User: What surface of the target does this nanobody cover? The target is a DUF35 domain-containing protein from Halobacteriales.

Target: MSLTHDDWTTALENGDLLGVRCSDCGATYGTPFAVCNDCGGRDLETTELPEEGEIYTETTVQVPPTGFEGPYQVGTVQLDGARVTARLEGDVEIGDRVVFDGAIDESGDIAPVFRAE

Starting nanobody: EVQLLESGGGEVQPGGSLRLSCAASGFTISTVNMSWYRQAPGKQREWVSVILKNGKTFYAESVKGRFTISRDNAKNTLYLQMSSLRAEDTAVYYCTSRLRISESRLGFRRYWGQGTLVTVKP

Predicted starting complex, target first:
Amino acid sequence: MSLTHDDWTTALENGDLLGVRCSDCGATYGTPFAVCNDCGGRDLETTELPEEGEIYTETTVQVPPTGFEGPYQVGTVQLDGARVTARLEGDVEIGDRVVFDGAIDESGDIAPVFRAE
Amino acid sequence: EVQLLESGGGEVQPGGSLRLSCAASGFTISTVNMSWYRQAPGKQREWVSVILKNGKTFYAESVKGRFTISRDNAKNTLYLQMSSLRAEDTAVYYCTSRLRISESRLGFRRYWGQGTLVTVKP
């Protein structure tokens, strides 16, 4: 059974961060893909991602879009073998430890939230 | 008070079957995702399966085709039907869920049961 974007979103809204791992090369992704970006394999297995990780990149949106409060941080979190794009809370920097803290609606798309420990 | 109580563990021969139960109280299991994890001696706890709020199920590769997660909403009970058991399935099995807490707009807290031991004899 393949992980769809709708399933991923449903899991995320209810507190679980699912991803996929390529059976051929072991690459792991924080969103569902049909084809492995690393090796081109098509056997992508569902897995639950770790809830703790480390900030890999971050940036601050200084002038937020209309309807958003800001400034706020976005970036990627390293979760063992996968990187996940997320909203970041707690004034984090690259290398900081963070924990998964649910989801937020970003202009109609659901995104994971990670917060400083 | 949130509680998760696993039962149904025991000793079994290779190739055998067991059904684990997890009685939940303090919340309604049909409104959340419910998961099974396991921890073998000397190893990290690992994810086994999840049933989503919408009823869809997902499994770790190592158990796919042998284990079936399900729930009985009327009894507020989560199940794991295990078949074709192998020595490497020996572990303490935990049910778990992340529940929203009122202190955070998007915050969750993960609750764990006490675990039930499954031993598959060599």
């Amino acid at each position: 059974m393949s992980l769809t974007h709708d399933d991923w979103t449903t899991a995320l809204e209810n507190g679980d961060l699912l991803g996929v791992r390529c059976s051929d090369c072991g690459a792991t992704y924080g969103t569902p893909f049909a084809v492995c970006n690393d090796c081109g394999g098509r056997d992508l297995e569902t897995t639950e991602l770790p809830e703790e990780g480390e900030i890999y990149t971050e940036t601050t949106v200084q002038v937020p879009p209309t309807g958003f409060e800001g400034p706020y941080q976005v970036g990627t979190v390293q979760l063992d073998g996968a990187r996940v794009t997320a909203r970041l809370e707690g004034d984090v920097e690259i290398g900081d430890r963070v924990v998964f803290d649910g989801a937020i609606d970003e202009s109609g798309d659901i995104a994971p939230v990670f917060r400083a420990e | 008070e949130v509680q998760l109580l696993e039962s149904g563990g025991g000793e079994v021969q290779p190739g055998g079957s067991l059904r684990l139960s997890c009685a939940a109280s303090g919340f309604t299991i049909s409104t959340v995702n419910m998961s099974w994890y396991r921890q073998a001696p000397g190893k990290q706890r690992e994810w086994v399966s999840v049933i989503l709020k919408n009823g869809k199920t997902f499994y770790a590769e190592s158990v796919k085709g042998r284990f079936t997660i399900s729930r009985d909403n009327a009894k507020n009970t989560l199940y794991l039907q295990m078949s074709s058991l192998r020595a490497e399935d020996t572990a303490v099995y935990y049910c778990t869920s992340r529940l929203r807490i009122s202190e955070s707009r998007l915050g969750f807290r993960r609750y764990w049961g006490q675990g039930t031991l499954v031993t598959v004899k060599p």

Expert: It covers a largely acidic surface made of a helix near the target's N-terminus, the following loop and neighboring strands. All structures, and every verdict on whether binding rises, falls or holds, are computed rather than measured. Numbering runs sequentially along each chain, with no antibody scheme. Each variant is made from the best design so far, the incumbent, and compared with it.

User: Binder Leu106, in CDR3, rests against target Val113. If we make p.Leu106Ala, do we lose affinity?

Expert: No, predicted affinity is kept, and the incumbent stays. Alanine only grazes target Asp101 and Arg115, so the leucine's hydrophobic contact seems dispensable here.

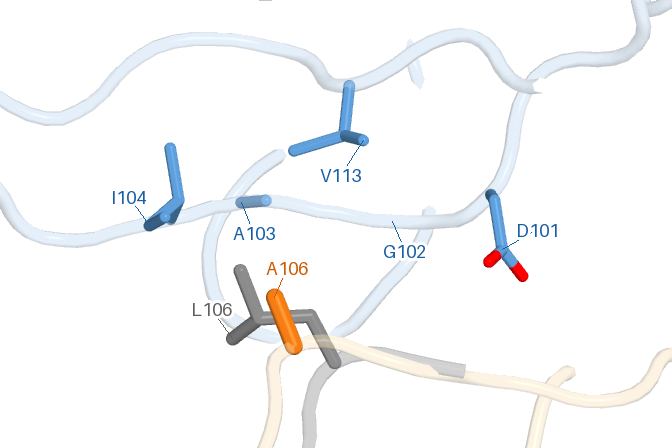
The p.Leu106Ala site, with the old side chain gray, the new one orange and target residues, including Asp101 and Val113, blue. Each close-up shows one of several predicted models, with close polar atoms joined by dashes; only those that persist from model to model count as bonds in the text.

User: Binder Ser104, in CDR3, has no steady partner. Does p.Ser104Trp retain, exceed or fall short of the incumbent's binding?

Expert: It retains it in the prediction and is not adopted. Tryptophan finds no lasting contact either, although binder Arg105 gains a salt bridge to target Asp101.

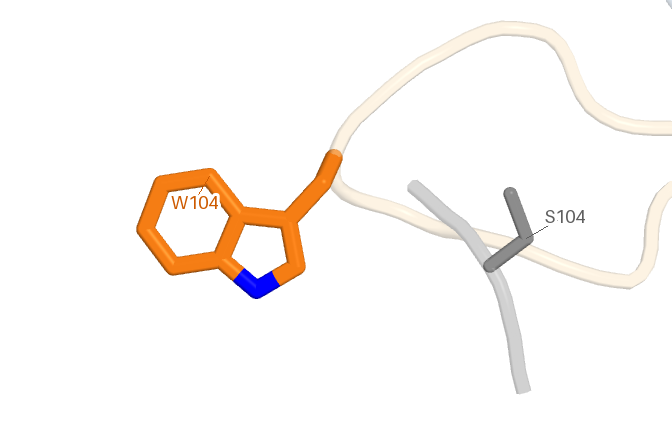
The p.Ser104Trp site, with the old binder laid onto the new pose and no target residue near enough to draw.

User: Binder Arg110, in CDR3, forms salt bridges with target Asp16, Glu48 and Glu51. Is p.Arg110Asn a gain or a loss?

Expert: Seemingly neither, as modelled, so arginine stays. Asparagine merely brushes target Glu51. New contacts elsewhere, such as binder Phe108 against target Glu13, may offset the lost bridges.

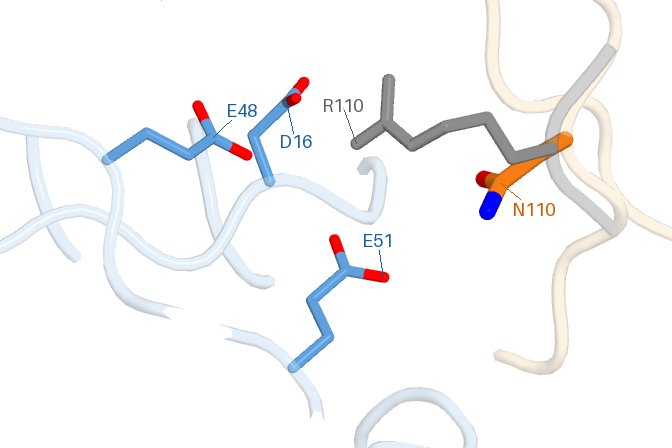
The p.Arg110Asn site with target Asp16, Glu48 and Glu51.

User: Binder Asn33, in CDR1, hydrogen-bonds to target Asp16 and the backbone of target Ala11. Does p.Asn33Lys cost affinity?

Expert: Yes, predicted affinity falls sharply, and asparagine stays. The variant has no reliable modelled placement, so its contacts are unknown. Lysine is probably too long to reproduce the short amide's bonds, even beside an acid.

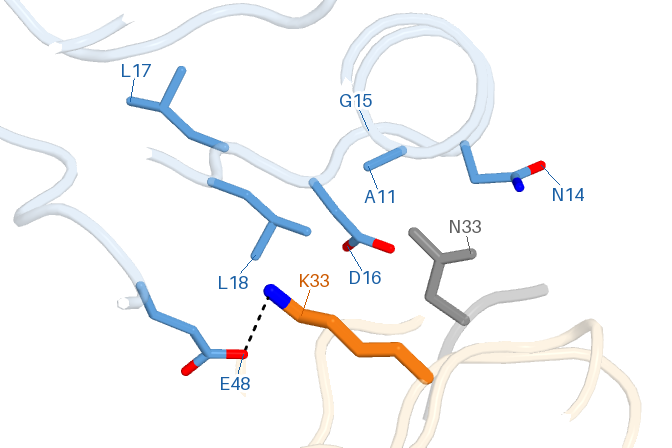
The p.Asn33Lys site with target residues including Ala11, Asn14 and Asp16.

User: Binder Arg98, in CDR3, bonds to the target's Gly15 backbone, touches its Phe100 and pairs with its Glu51. Does p.Arg98Lys match, exceed or trail the incumbent?

Expert: It exceeds it in predicted binding and becomes the incumbent. Lysine keeps the Gly15 and Glu51 interactions, leaves Phe100 and adds a hydrogen bond from its own backbone to target Asn14. Binder Val32 and Asn33 also meet that residue, suggesting a better seat at the helix end.

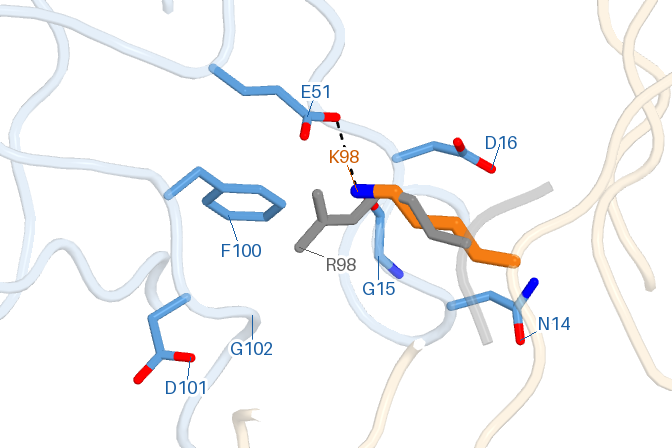
The p.Arg98Lys site with target residues including Asn14, Gly15, Glu51 and Phe100.

User: Binder Val50, in CDR2, makes no steady target contact. In your view, is p.Val50Tyr a gain or a loss?

Expert: A predicted loss, so valine stays. Tyrosine reaches target Asp16 and Leu18, but binder Asn33 loses its hydrogen bonds to target Ala11 and Asp16. The ring likely crowds interactions worth more than those it adds.

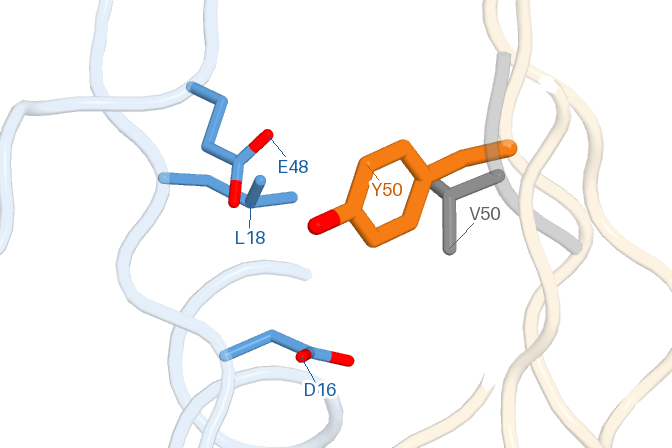
The p.Val50Tyr site with target Asp16, Leu18 and Glu48.

User: Binder Lys56, in CDR2, forms a salt bridge with target Asp7. If we make p.Lys56Asn, do we lose affinity?

Expert: No, we are predicted to gain it, and Asn56 joins Lys98 in the incumbent. Both the new asparagine and binder Asn54 hydrogen-bond to target Asp7. These short amides may suit that helix position better than a flexible lysine does.

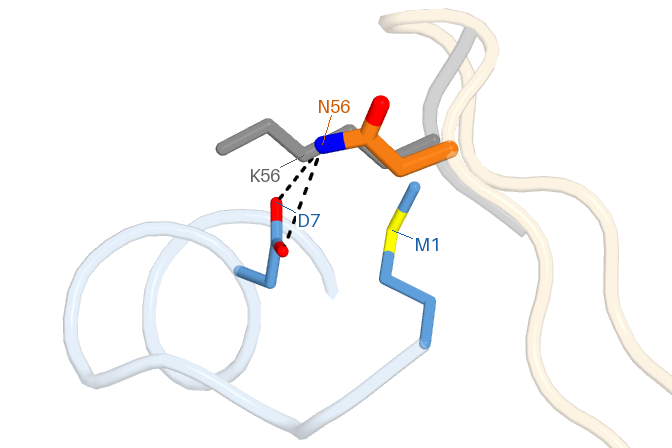
The p.Lys56Asn site with target Met1 and Asp7.

User: Binder Gly107, in CDR3, has no lasting partner. Does p.Gly107Arg retain, exceed or fall short of the incumbent's binding?

Expert: It exceeds it, as computed, and is carried forward. Arginine forms a salt bridge with target Asp101, despite the like charge of target Arg115 nearby. Binder Arg105 also bonds to the Asp101 backbone, and binder Lys53 pairs with target Glu13, while binder Asn54 loses its bond to target Asp7. The added charge pairing probably helps, and replacing glycine may also stiffen the loop.

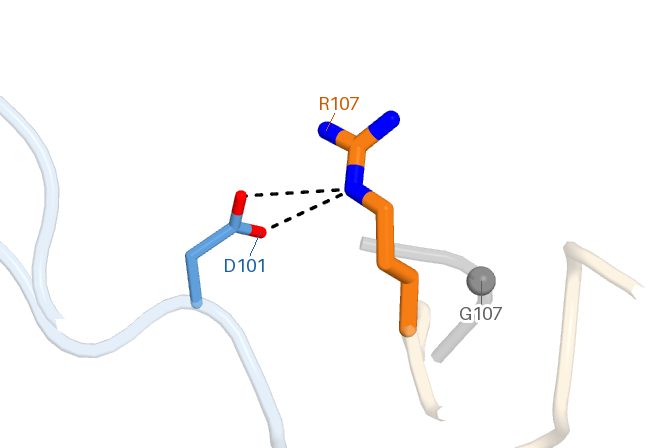
The p.Gly107Arg site with target Asp101.

User: Binder Ser104 still lacks a steady contact. Is p.Ser104Gly a gain or a loss?

Expert: The prediction is a wash, and serine stays. Glycine engages nothing either. With both tryptophan and glycine tolerated, this side chain seems to lie outside the interface.

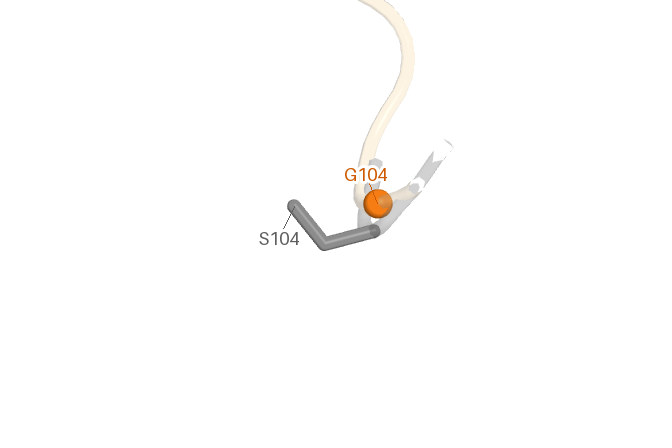
The p.Ser104Gly site, with no target residue near enough to draw.

User: Binder Lys98 engages target Asn14, Gly15 and Glu51. If we revert it with p.Lys98Arg, do we lose affinity?

Expert: No, modelled affinity holds, and lysine stays. Arginine now makes the same contacts, including the backbone bond to Asn14 that it lacked earlier. Lysine's advantage may therefore depend on the surrounding sequence.

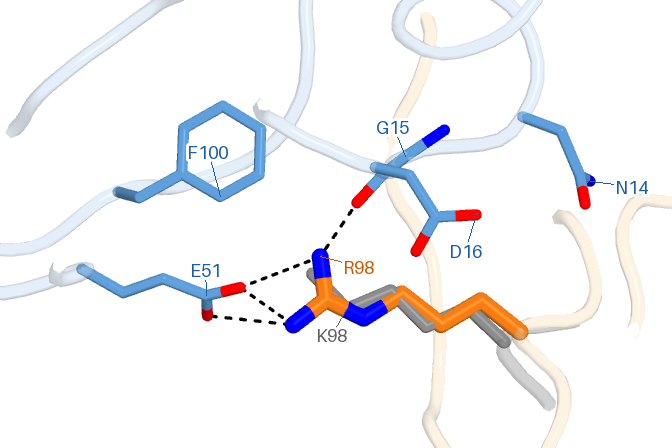
The p.Lys98Arg site with target Asn14, Gly15, Asp16, Glu51 and Phe100.

User: Binder Leu52, in CDR2, lies against Asp7, Thr10 and Ala11 of the target helix. Does p.Leu52Phe match, exceed or fall short of the incumbent?

Expert: It falls far short in predicted binding and is dropped. Phenylalanine keeps those contacts and reaches target Leu18, but binder Asn33 loses hydrogen bonds to target Ala11 and Asn14. As with tyrosine at binder position 50, extra bulk seems to unseat CDR1.

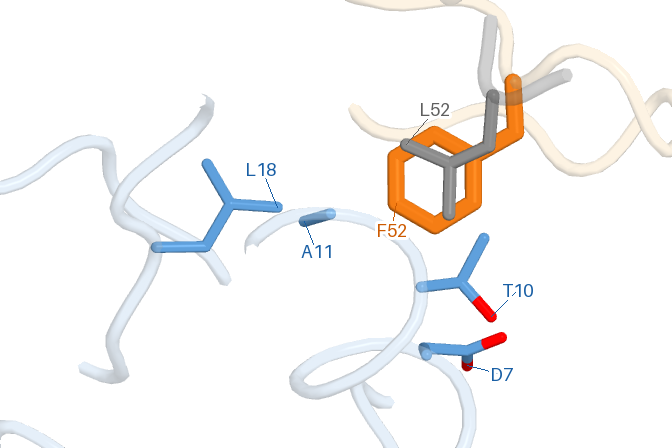
The p.Leu52Phe site with target Asp7, Thr10, Ala11 and Leu18.

User: Binder Lys53, in CDR2, touches target Thr10 and pairs with target Glu13. Would you call p.Lys53Arg a gain or a loss?

Expert: Neither, by the prediction, so the incumbent stands. Arginine gives up Thr10 but keeps the salt bridge, as is plausible for a replacement that preserves charge.

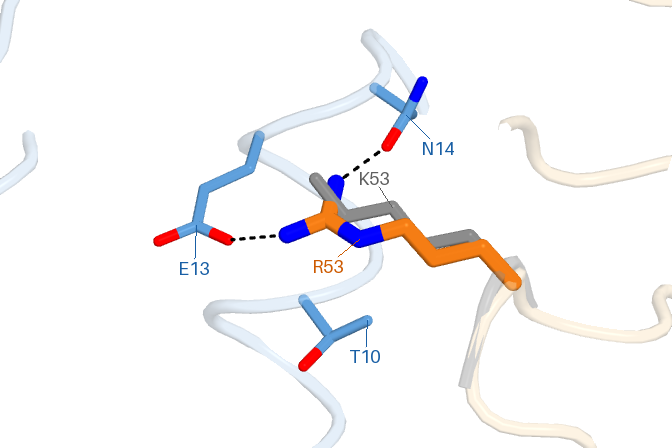
The p.Lys53Arg site with target Thr10, Glu13 and Asn14.

User: If p.Lys53Phe removes that charge opposite target Glu13, do we lose affinity?

Expert: No, computed affinity is kept, and lysine again stays. The ring lies against target Thr10 and Asn14. Either the salt bridge contributes little or this packing makes up for it.

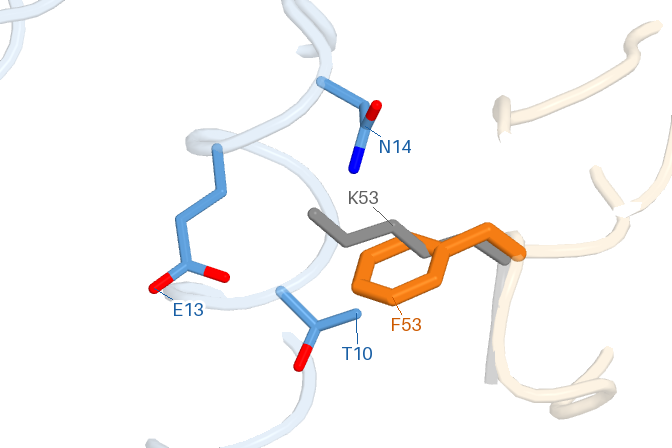
The p.Lys53Phe site with target Thr10, Glu13 and Asn14.

User: Binder Asn56 hydrogen-bonds to target Asp7. Does p.Asn56Arg retain, exceed or fall short of the incumbent's binding?

Expert: It is expected to retain it, so asparagine stays. Arginine forms a salt bridge with Asp7 and touches target Met1. Positive charge is thus unlikely to be lysine's drawback here, and the contacts do not fully explain the difference.

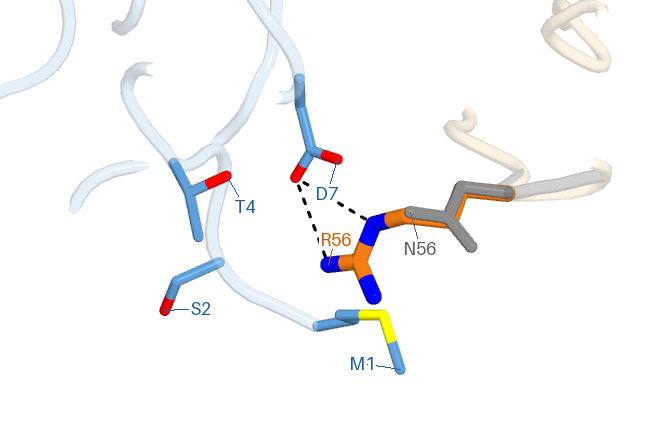
The p.Asn56Arg site with target Met1, Ser2, Thr4 and Asp7.

User: Binder Lys98 pairs with target Glu51 and bonds to target Asn14 and Gly15. Is p.Lys98Asn a gain or a loss?

Expert: Seemingly a wash in the model, leaving the incumbent in place. Asparagine loses the salt bridge, keeps the bonds to Asn14 and Gly15, and adds one to target Asp16. Hydrogen bonding to this stretch may matter more than charge.

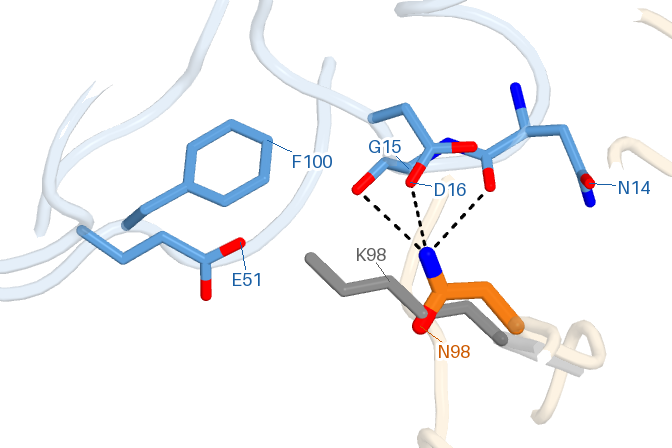
The p.Lys98Asn site with target residues including Asn14, Gly15, Asp16 and Glu51.

User: Binder Leu106 now touches target Glu13 and Ala103, bonding backbone to backbone with the latter. If we make p.Leu106Arg, do we lose affinity?

Expert: Yes, predicted affinity falls, and leucine stays. The new arginine pairs with target Glu89 and Asp101, but the backbone bond to Ala103 disappears, and binder Arg105 loses its bridge to Glu89 and its bond to the Asp101 backbone. The adjacent arginines probably compete for the same acids.

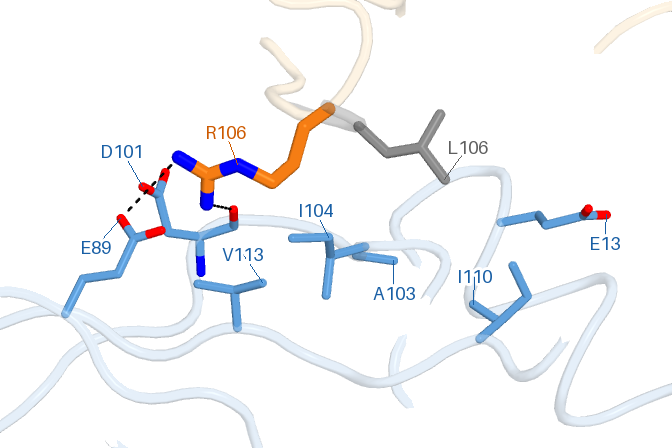
The p.Leu106Arg site with target residues including Glu89, Asp101, Ala103 and Val113.

User: Which design ranks best overall?

Expert: The one carrying p.Lys56Asn, p.Arg98Lys and p.Gly107Arg. Its predicted binding is far better than the starting design's, and its interface is modelled with confidence.

Final nanobody: EVQLLESGGGEVQPGGSLRLSCAASGFTISTVNMSWYRQAPGKQREWVSVILKNGNTFYAESVKGRFTISRDNAKNTLYLQMSSLRAEDTAVYYCTSKLRISESRLRFRRYWGQGTLVTVKP

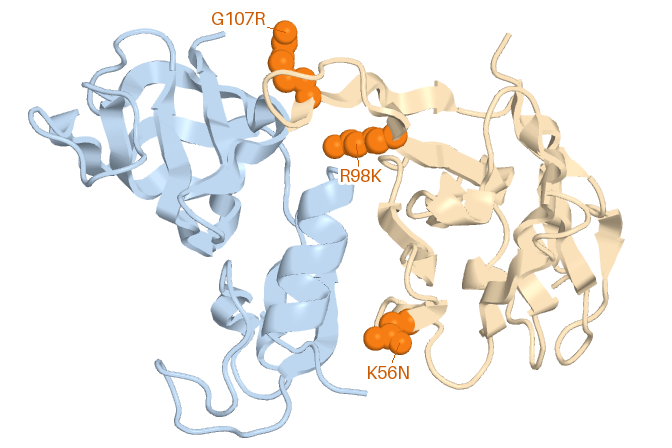
The whole final complex, with the target pale blue, the binder pale orange and side chains that differ from the start as orange spheres.

User: What does this target want from a binder?

Expert: The predictions favor a close fit along the target helix and the loop after it. On the binder, that means a short amide at Asn33, with moderately sized aliphatic side chains at Val50 and Leu52. Binder position 56 does well with asparagine or arginine facing target Asp7. Position 98 suits a polar residue bonding to target Asn14 and Gly15, and position 107 an arginine facing target Asp101.

The binder's Tyr37, Trp47 and Phe58 cover the target strand from Thr46 to Glu48, though no variant tests them. Binder positions 53, 104 and 110 tolerate the replacements tried.

The predictions disfavor lysine at binder position 33, aromatic bulk at 50 or 52, and arginine at 106. Even on this acidic surface, added positive charge seems to help only where it finds a partner without displacing a more useful interaction.